Researcher: The target is protein PafB from Mycobacteriales.

Target sequence: MTPIGPAGATTVPAGVDLRSIVAQKVTEVPTGEQATVWVAEGRATALRRAGRSAGPRQLGGRDGEVIELEIRSSDRLAREITGYGADAIVLQPGSLRDDVLARLRAQAGALA

Starting minibinder: SYILRYLIKAIRYYKNLLEYYYLVIEVLKEEGNEEERKEIEEFKRKMYKKFTKLLIKMREILEEEE

Co-folded model of the target and the binder:
């Protein structure tokens, strides 16, 4: 079994069967952190292209679509979503949703 | 005037923020997450107070320019 890339800098303990470690990693691989974001119909096109559609959804009487996105940088994603205002609503995770809300509040507060 | 342009911009940002809170509250109701919903409602209430103060200030300025 050949590793396909660096998984990390951790050293393997002496005496451990590498096949067993790889098998464990495959069965115990943590799921990548993803965000689900509702986007309004016809809005946030770049965000829509960056993810995968999880289907249509109406929210607050507005037509829209749920988009699944990989969280590669929480800070970058939060900044991007904030830029869409109410056209992009974070459904999950709650921590990202709170971050976006805090950024929107700070933007409004800086003007008031 | 400078003050009016500033207030119009601030009111627009607060209106957008309040709409965002409204939609998040709808999501939390659908999820049955009553604890977080109550927290977000509290934030929305605080921001709504600030929004109405901006509207009152704008009205006062417009009345003085008559």

Modeller: All structures and outcomes here are computed predictions, not experimental measurements.

Researcher: What does Lys57Arg do in the binder's second helix?

Modeller: Predicted binding is essentially unchanged. Neither side chain keeps contact with the target, and the starting design remains the reference.

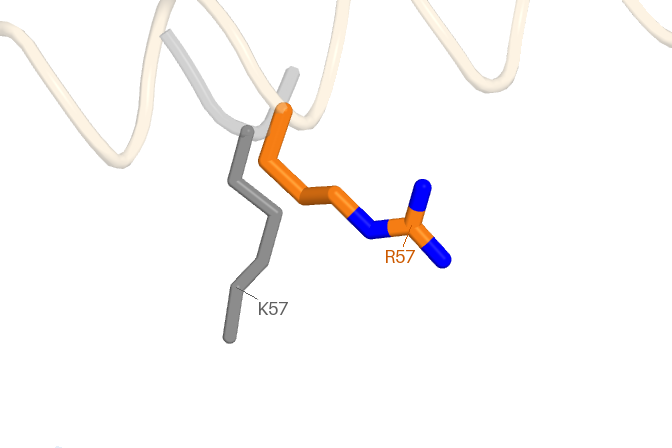
Lys57Arg, with the old side chain gray and the new orange; target residues, otherwise blue, are too distant to appear. In every panel, a dashed line is a polar contact in that particular model; the description keeps to bonds found in a majority of the models.

Researcher: And Met47Glu, on the same helix?

Modeller: It is predicted to bind more tightly and becomes the reference. Both side chains lie against target Arg105, which binder Tyr21 now also touches. A negative charge plausibly suits that arginine, although no salt bridge appears.

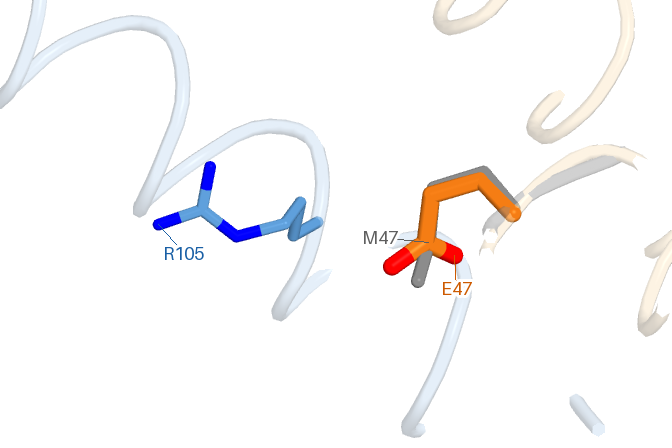
Met47Glu beside target Arg105, with the old binder laid onto the new pose.

Researcher: What about Tyr14Asn+Tyr20Arg+Glu26Asp in the first helix?

Modeller: This mutant is expected to be a much weaker binder. Tyr20 fits among target Ile89, Val100, Leu101 and Leu104, hydrogen-bonding to the backbone of Ala88 and Val90. Arginine makes its own backbone bonds but abandons Val90, Val100 and Leu101. Asn14 largely loses target Ala108 and Ala112, while position 26 stays marginal. Lost aromatic packing is a likely cause, though no mutation is isolated.

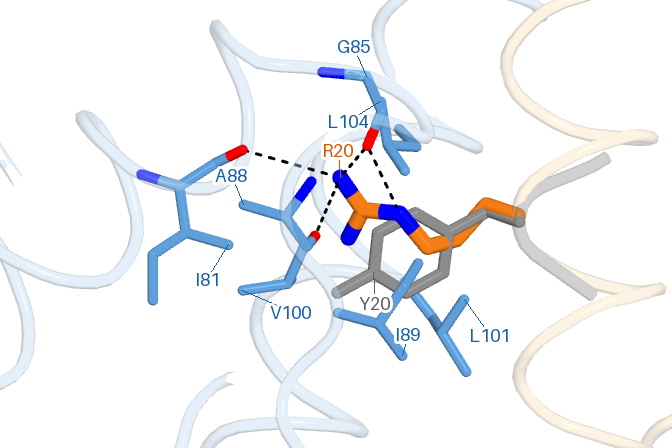
Tyr20Arg among target Ile81, Gly85, Ala88, Ile89, Val100, Leu101 and Leu104.

Researcher: How does Tyr13His+Glu36Lys fare?

Modeller: It underperforms in silico. In the first helix, His13 keeps target Ala108 and Leu111 but loses Gln107, and binder Tyr6 lets go of Leu111. In the second, position 36 trades a salt bridge with target Arg97 for one with Asp98. Either mutation could be responsible.

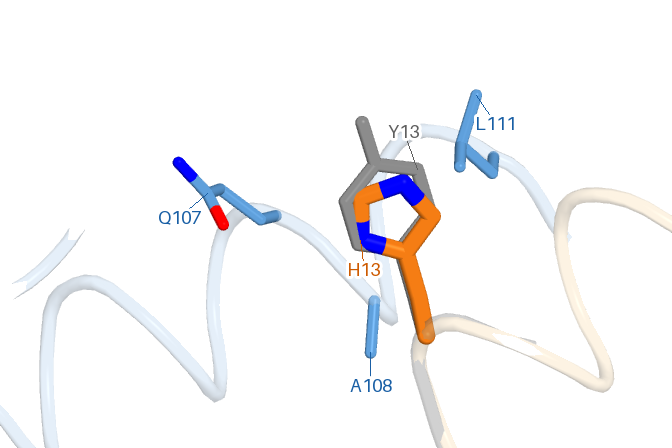
Tyr13His near target Gln107, Ala108 and Leu111.

Researcher: What happens with Leu23Gly?

Modeller: It is far less likely to bind, by the model. Leu23 covers the hydrophobic strand residues Leu59 and Ile89 of the target, which glycine hardly reaches. Binder Tyr20 also loses its bond to target Ala88. Glycine probably leaves a gap and may loosen the first helix.

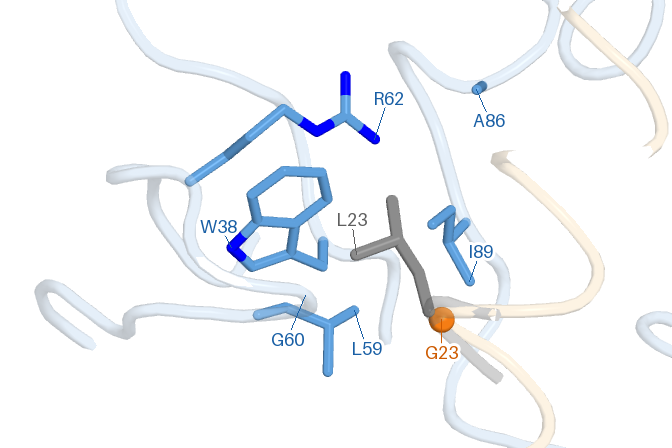
Leu23Gly facing target Trp38, Leu59, Gly60, Arg62, Ala86 and Ile89.

Researcher: And Lys57Arg, now alongside Glu47?

Modeller: It performs about the same in silico, again without a lasting target contact. The reference still carries only Met47Glu.

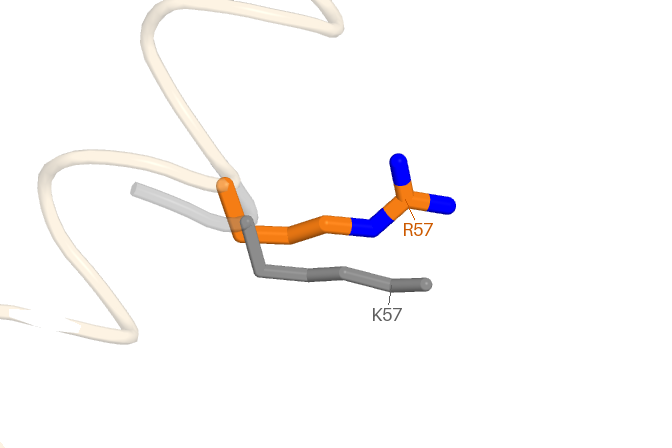
Lys57Arg, with no target residue near enough to draw.

Researcher: What does Asn16Lys+Leu23Phe+Leu28Val do to the first helix?

Modeller: It is predicted to boost binding, and all three mutations join the reference. Phe23 keeps target Leu59 and Ile89 and adds Gly60, Arg62 and Ala86. Position 16 switches its backbone hydrogen bond from target Ala86 to Thr82 and rests against Gly85 and Leu104. Position 28 only grazes target Arg97 either way. Broader packing may outweigh the lost salt bridge between binder Glu19 and target Arg62, but the credit cannot be divided.

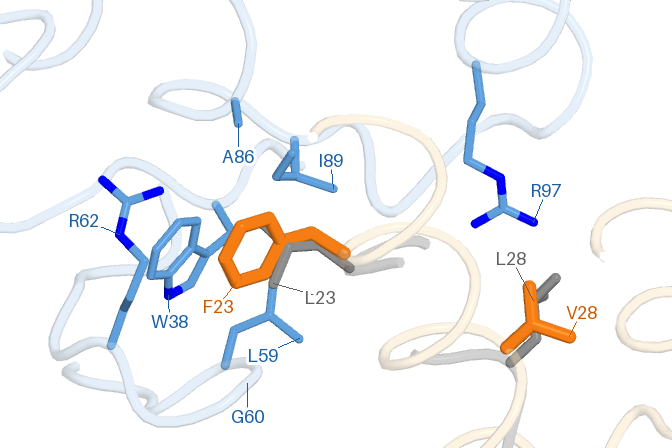
Leu23Phe and Leu28Val with target Trp38, Leu59, Gly60, Arg62, Ala86, Ile89 and Arg97.

Researcher: How about Glu26Ala?

Modeller: It is predicted to bind much more weakly. Glu26 only brushes target Leu59 and Gly60, whereas alanine settles against Leu59. The contacts do not explain the drop.

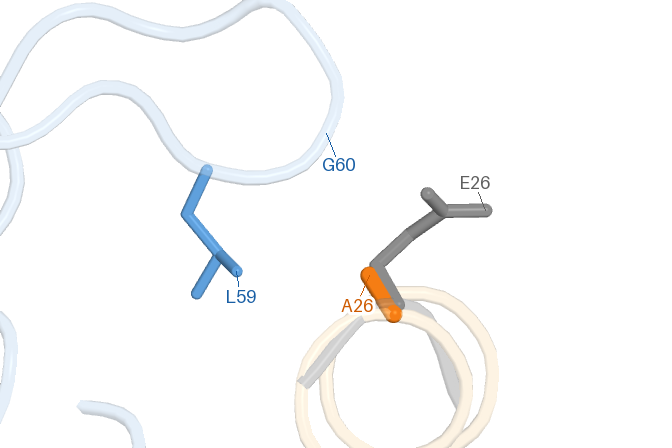
Glu26Ala beside target Leu59 and Gly60.

Researcher: And Glu26Gln+Glu39Arg?

Modeller: The pair outperforms the reference in silico and replaces it. Gln26 remains as peripheral as the glutamate. Position 39, previously unengaged on the second helix, now forms a salt bridge with target Asp98, and binder Phe43 comes against target Arg105. The new charge pair is a plausible explanation, though Arg39 is not tested alone.

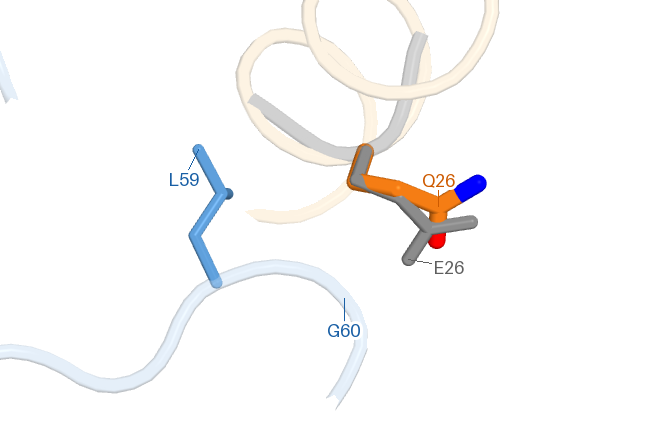
Glu26Gln beside target Leu59 and Gly60.

Researcher: What comes of Ala10Ile+Tyr21Trp+Tyr22Met?

Modeller: This first-helix trio is predicted to diminish binding sharply. Ile10 still touches target Leu111. Trp21 keeps target Leu101 but loses tyrosine's hydrogen bond to Arg105, and Met22 gives up a faint contact with target Gly60. Binder Tyr20 also loses its bond to target Ala88. Added bulk may shift the helix, and a new salt bridge from binder Glu47 to target Arg105 apparently cannot compensate.

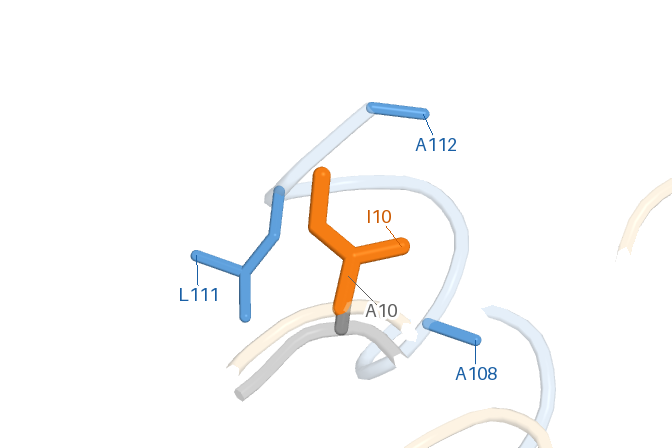
Ala10Ile near target Ala108, Leu111 and Ala112.

Researcher: What about Val27Ala+Lys29Arg, further along that helix?

Modeller: Expected binding stays level, so the reference stands. Alanine retains little of valine's contact with target Leu59 and Leu91, and position 29 stays unengaged. Binder Tyr6 gains contact with target Leu111. Valine's packing seems dispensable here.

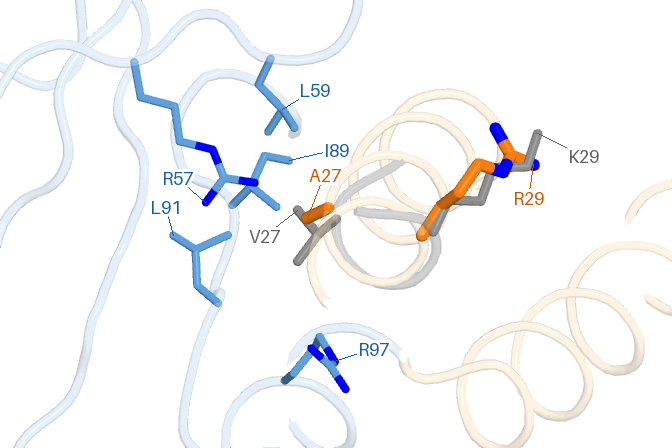
Val27Ala and Lys29Arg with target Arg57, Leu59, Ile89, Leu91 and Arg97.

Researcher: How does Glu36Val fare?

Modeller: It is expected to be a far weaker binder. Valine removes a repulsion from target Asp98 but also the salt bridge with Arg97, and binder Phe43 slips off target Arg105. The bridge appears to be worth more than the repulsion costs, consistent with the earlier Glu36Lys mutant.

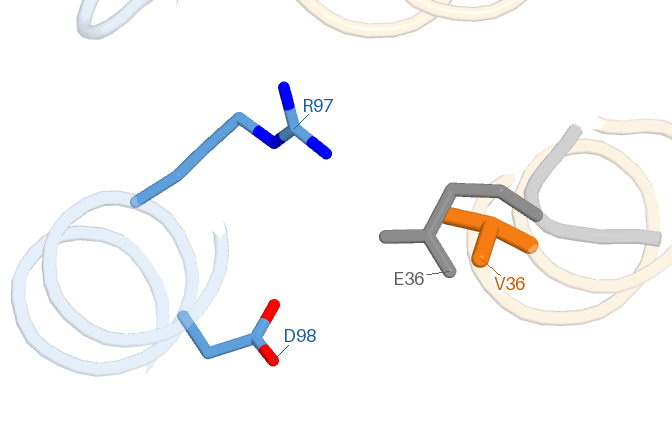
Glu36Val beside target Arg97 and Asp98.

Researcher: And Phe23Val+Arg39Lys?

Modeller: By the model, it is much less likely to bind. Val23 holds target Leu59 and Ile89 but loses Gly60, Arg62 and Ala86, while Lys39 drops the bridge to target Asp98. Reduced surface coverage and lost charge pairing may both contribute.

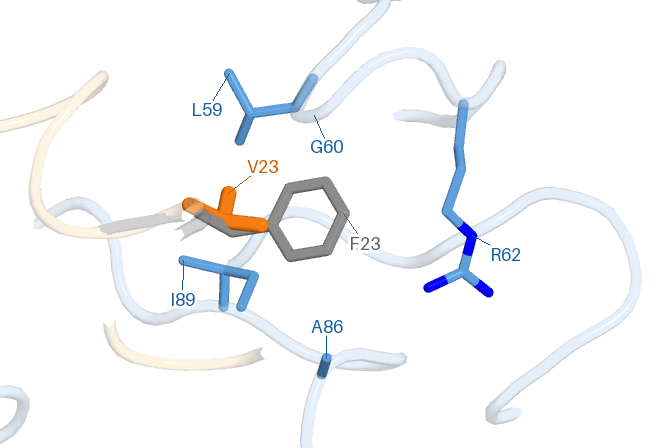
Phe23Val facing target Leu59, Gly60, Arg62, Ala86 and Ile89.

Researcher: What does Lys16Met+Leu17Phe+Phe43Ile do?

Modeller: It underperforms heavily in silico. Lacking lysine's amino group, Met16 loses the backbone bond to target Thr82 and only skims Gly85 and Leu104. Phe17 retains leucine's contacts with target Leu104 and Arg105, and Ile43 still meets Arg105. The visible loss is at position 16, but the other new shapes could also fit poorly.

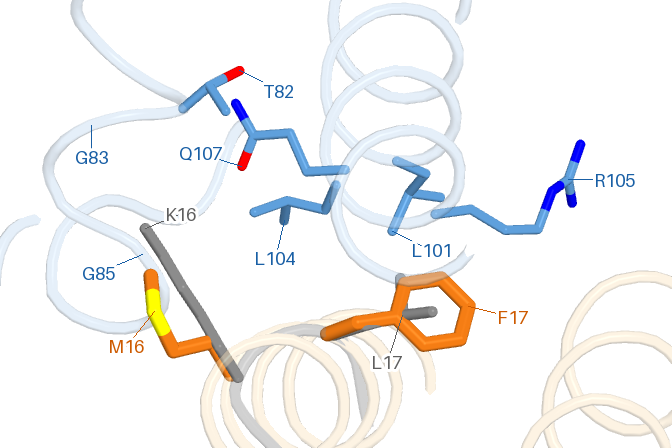
Leu17Phe and Lys16Met among target Thr82, Gly85, Leu101, Leu104 and Arg105.

Researcher: How about Tyr20Pro+Leu54Phe?

Modeller: It is predicted to bind far more weakly. Pro20 keeps only target Gly85, Ala86 and Leu104, losing both backbone bonds and much hydrophobic contact. On the second helix, Phe54 loses leucine's contact with target Ala112. Proline may also bend the first helix, which would fit binder Ala10 and Tyr13 leaving target Leu111.

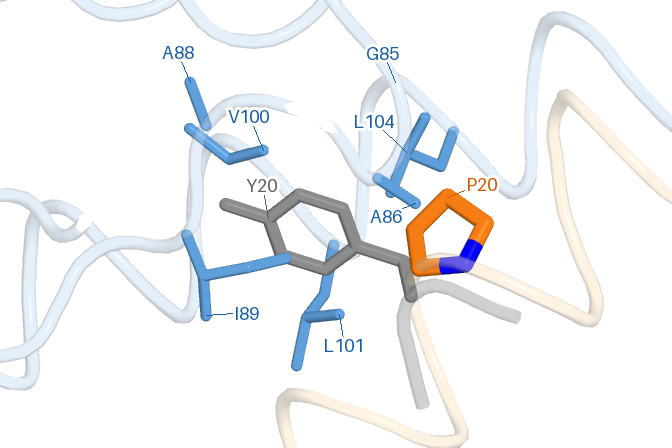
Tyr20Pro among target Gly85, Ala86, Ala88, Ile89, Val100, Leu101 and Leu104.

Researcher: And Glu19Asp+Arg39Lys+Phe43Glu?

Modeller: Predicted binding is about the same, and the reference is kept. The shorter Asp19 scarcely reaches target Ala86, which glutamate rests against. Lys39 preserves the bridge to target Asp98 this time, and Glu43 replaces packing against target Arg105 with a salt bridge. That arginine seems to accept either kind of partner.

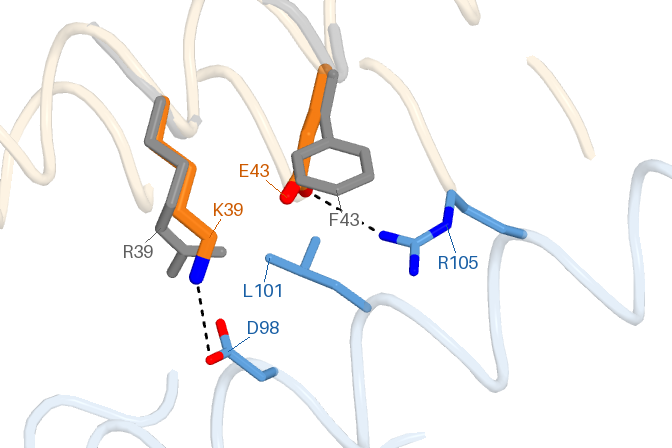
Phe43Glu and Arg39Lys near target Asp98, Leu101 and Arg105.

Researcher: Which design is best overall?

Modeller: The one carrying Asn16Lys+Leu23Phe+Glu26Gln+Leu28Val+Glu39Arg+Met47Glu. It is expected to be a much stronger binder than the start, and its interface is confidently predicted.

Final sequence: SYILRYLIKAIRYYKKLLEYYYFVIQVVKEEGNEEERKRIEEFKRKEYKKFTKLLIKMREILEEEE

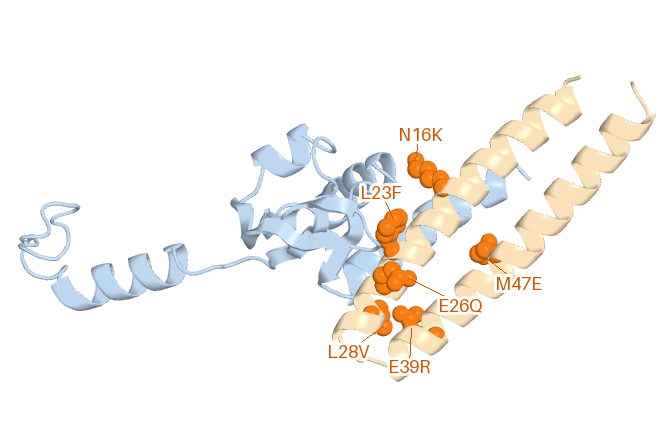
The final complex, with the target pale blue, the binder pale orange and side chains that differ from the start as orange spheres.

Researcher: What does this target want from a binder?

Modeller: The predictions favor a first helix with two aromatic anchors: Tyr20, combining hydrophobic packing with bonds to the target backbone, and Phe23, spreading over target Leu59, Ile89 and their neighbours. They also favor a long hydrogen-bond donor at binder position 16, reaching target Thr82. On the second helix they favor complementary charges: Glu36 for target Arg97, a positive residue at 39 for target Asp98, and Glu47 near target Arg105. The evidence for Lys16, Tyr20, Phe23 and Arg39 comes from combined mutations, so their individual shares are uncertain.

Binder positions 27, 29 and 57 appear to tolerate the changes tried. The predictions argue against small residues at 23, arginine or proline at 20, losing the acid at 36 and, for unexplained reasons, alanine at 26.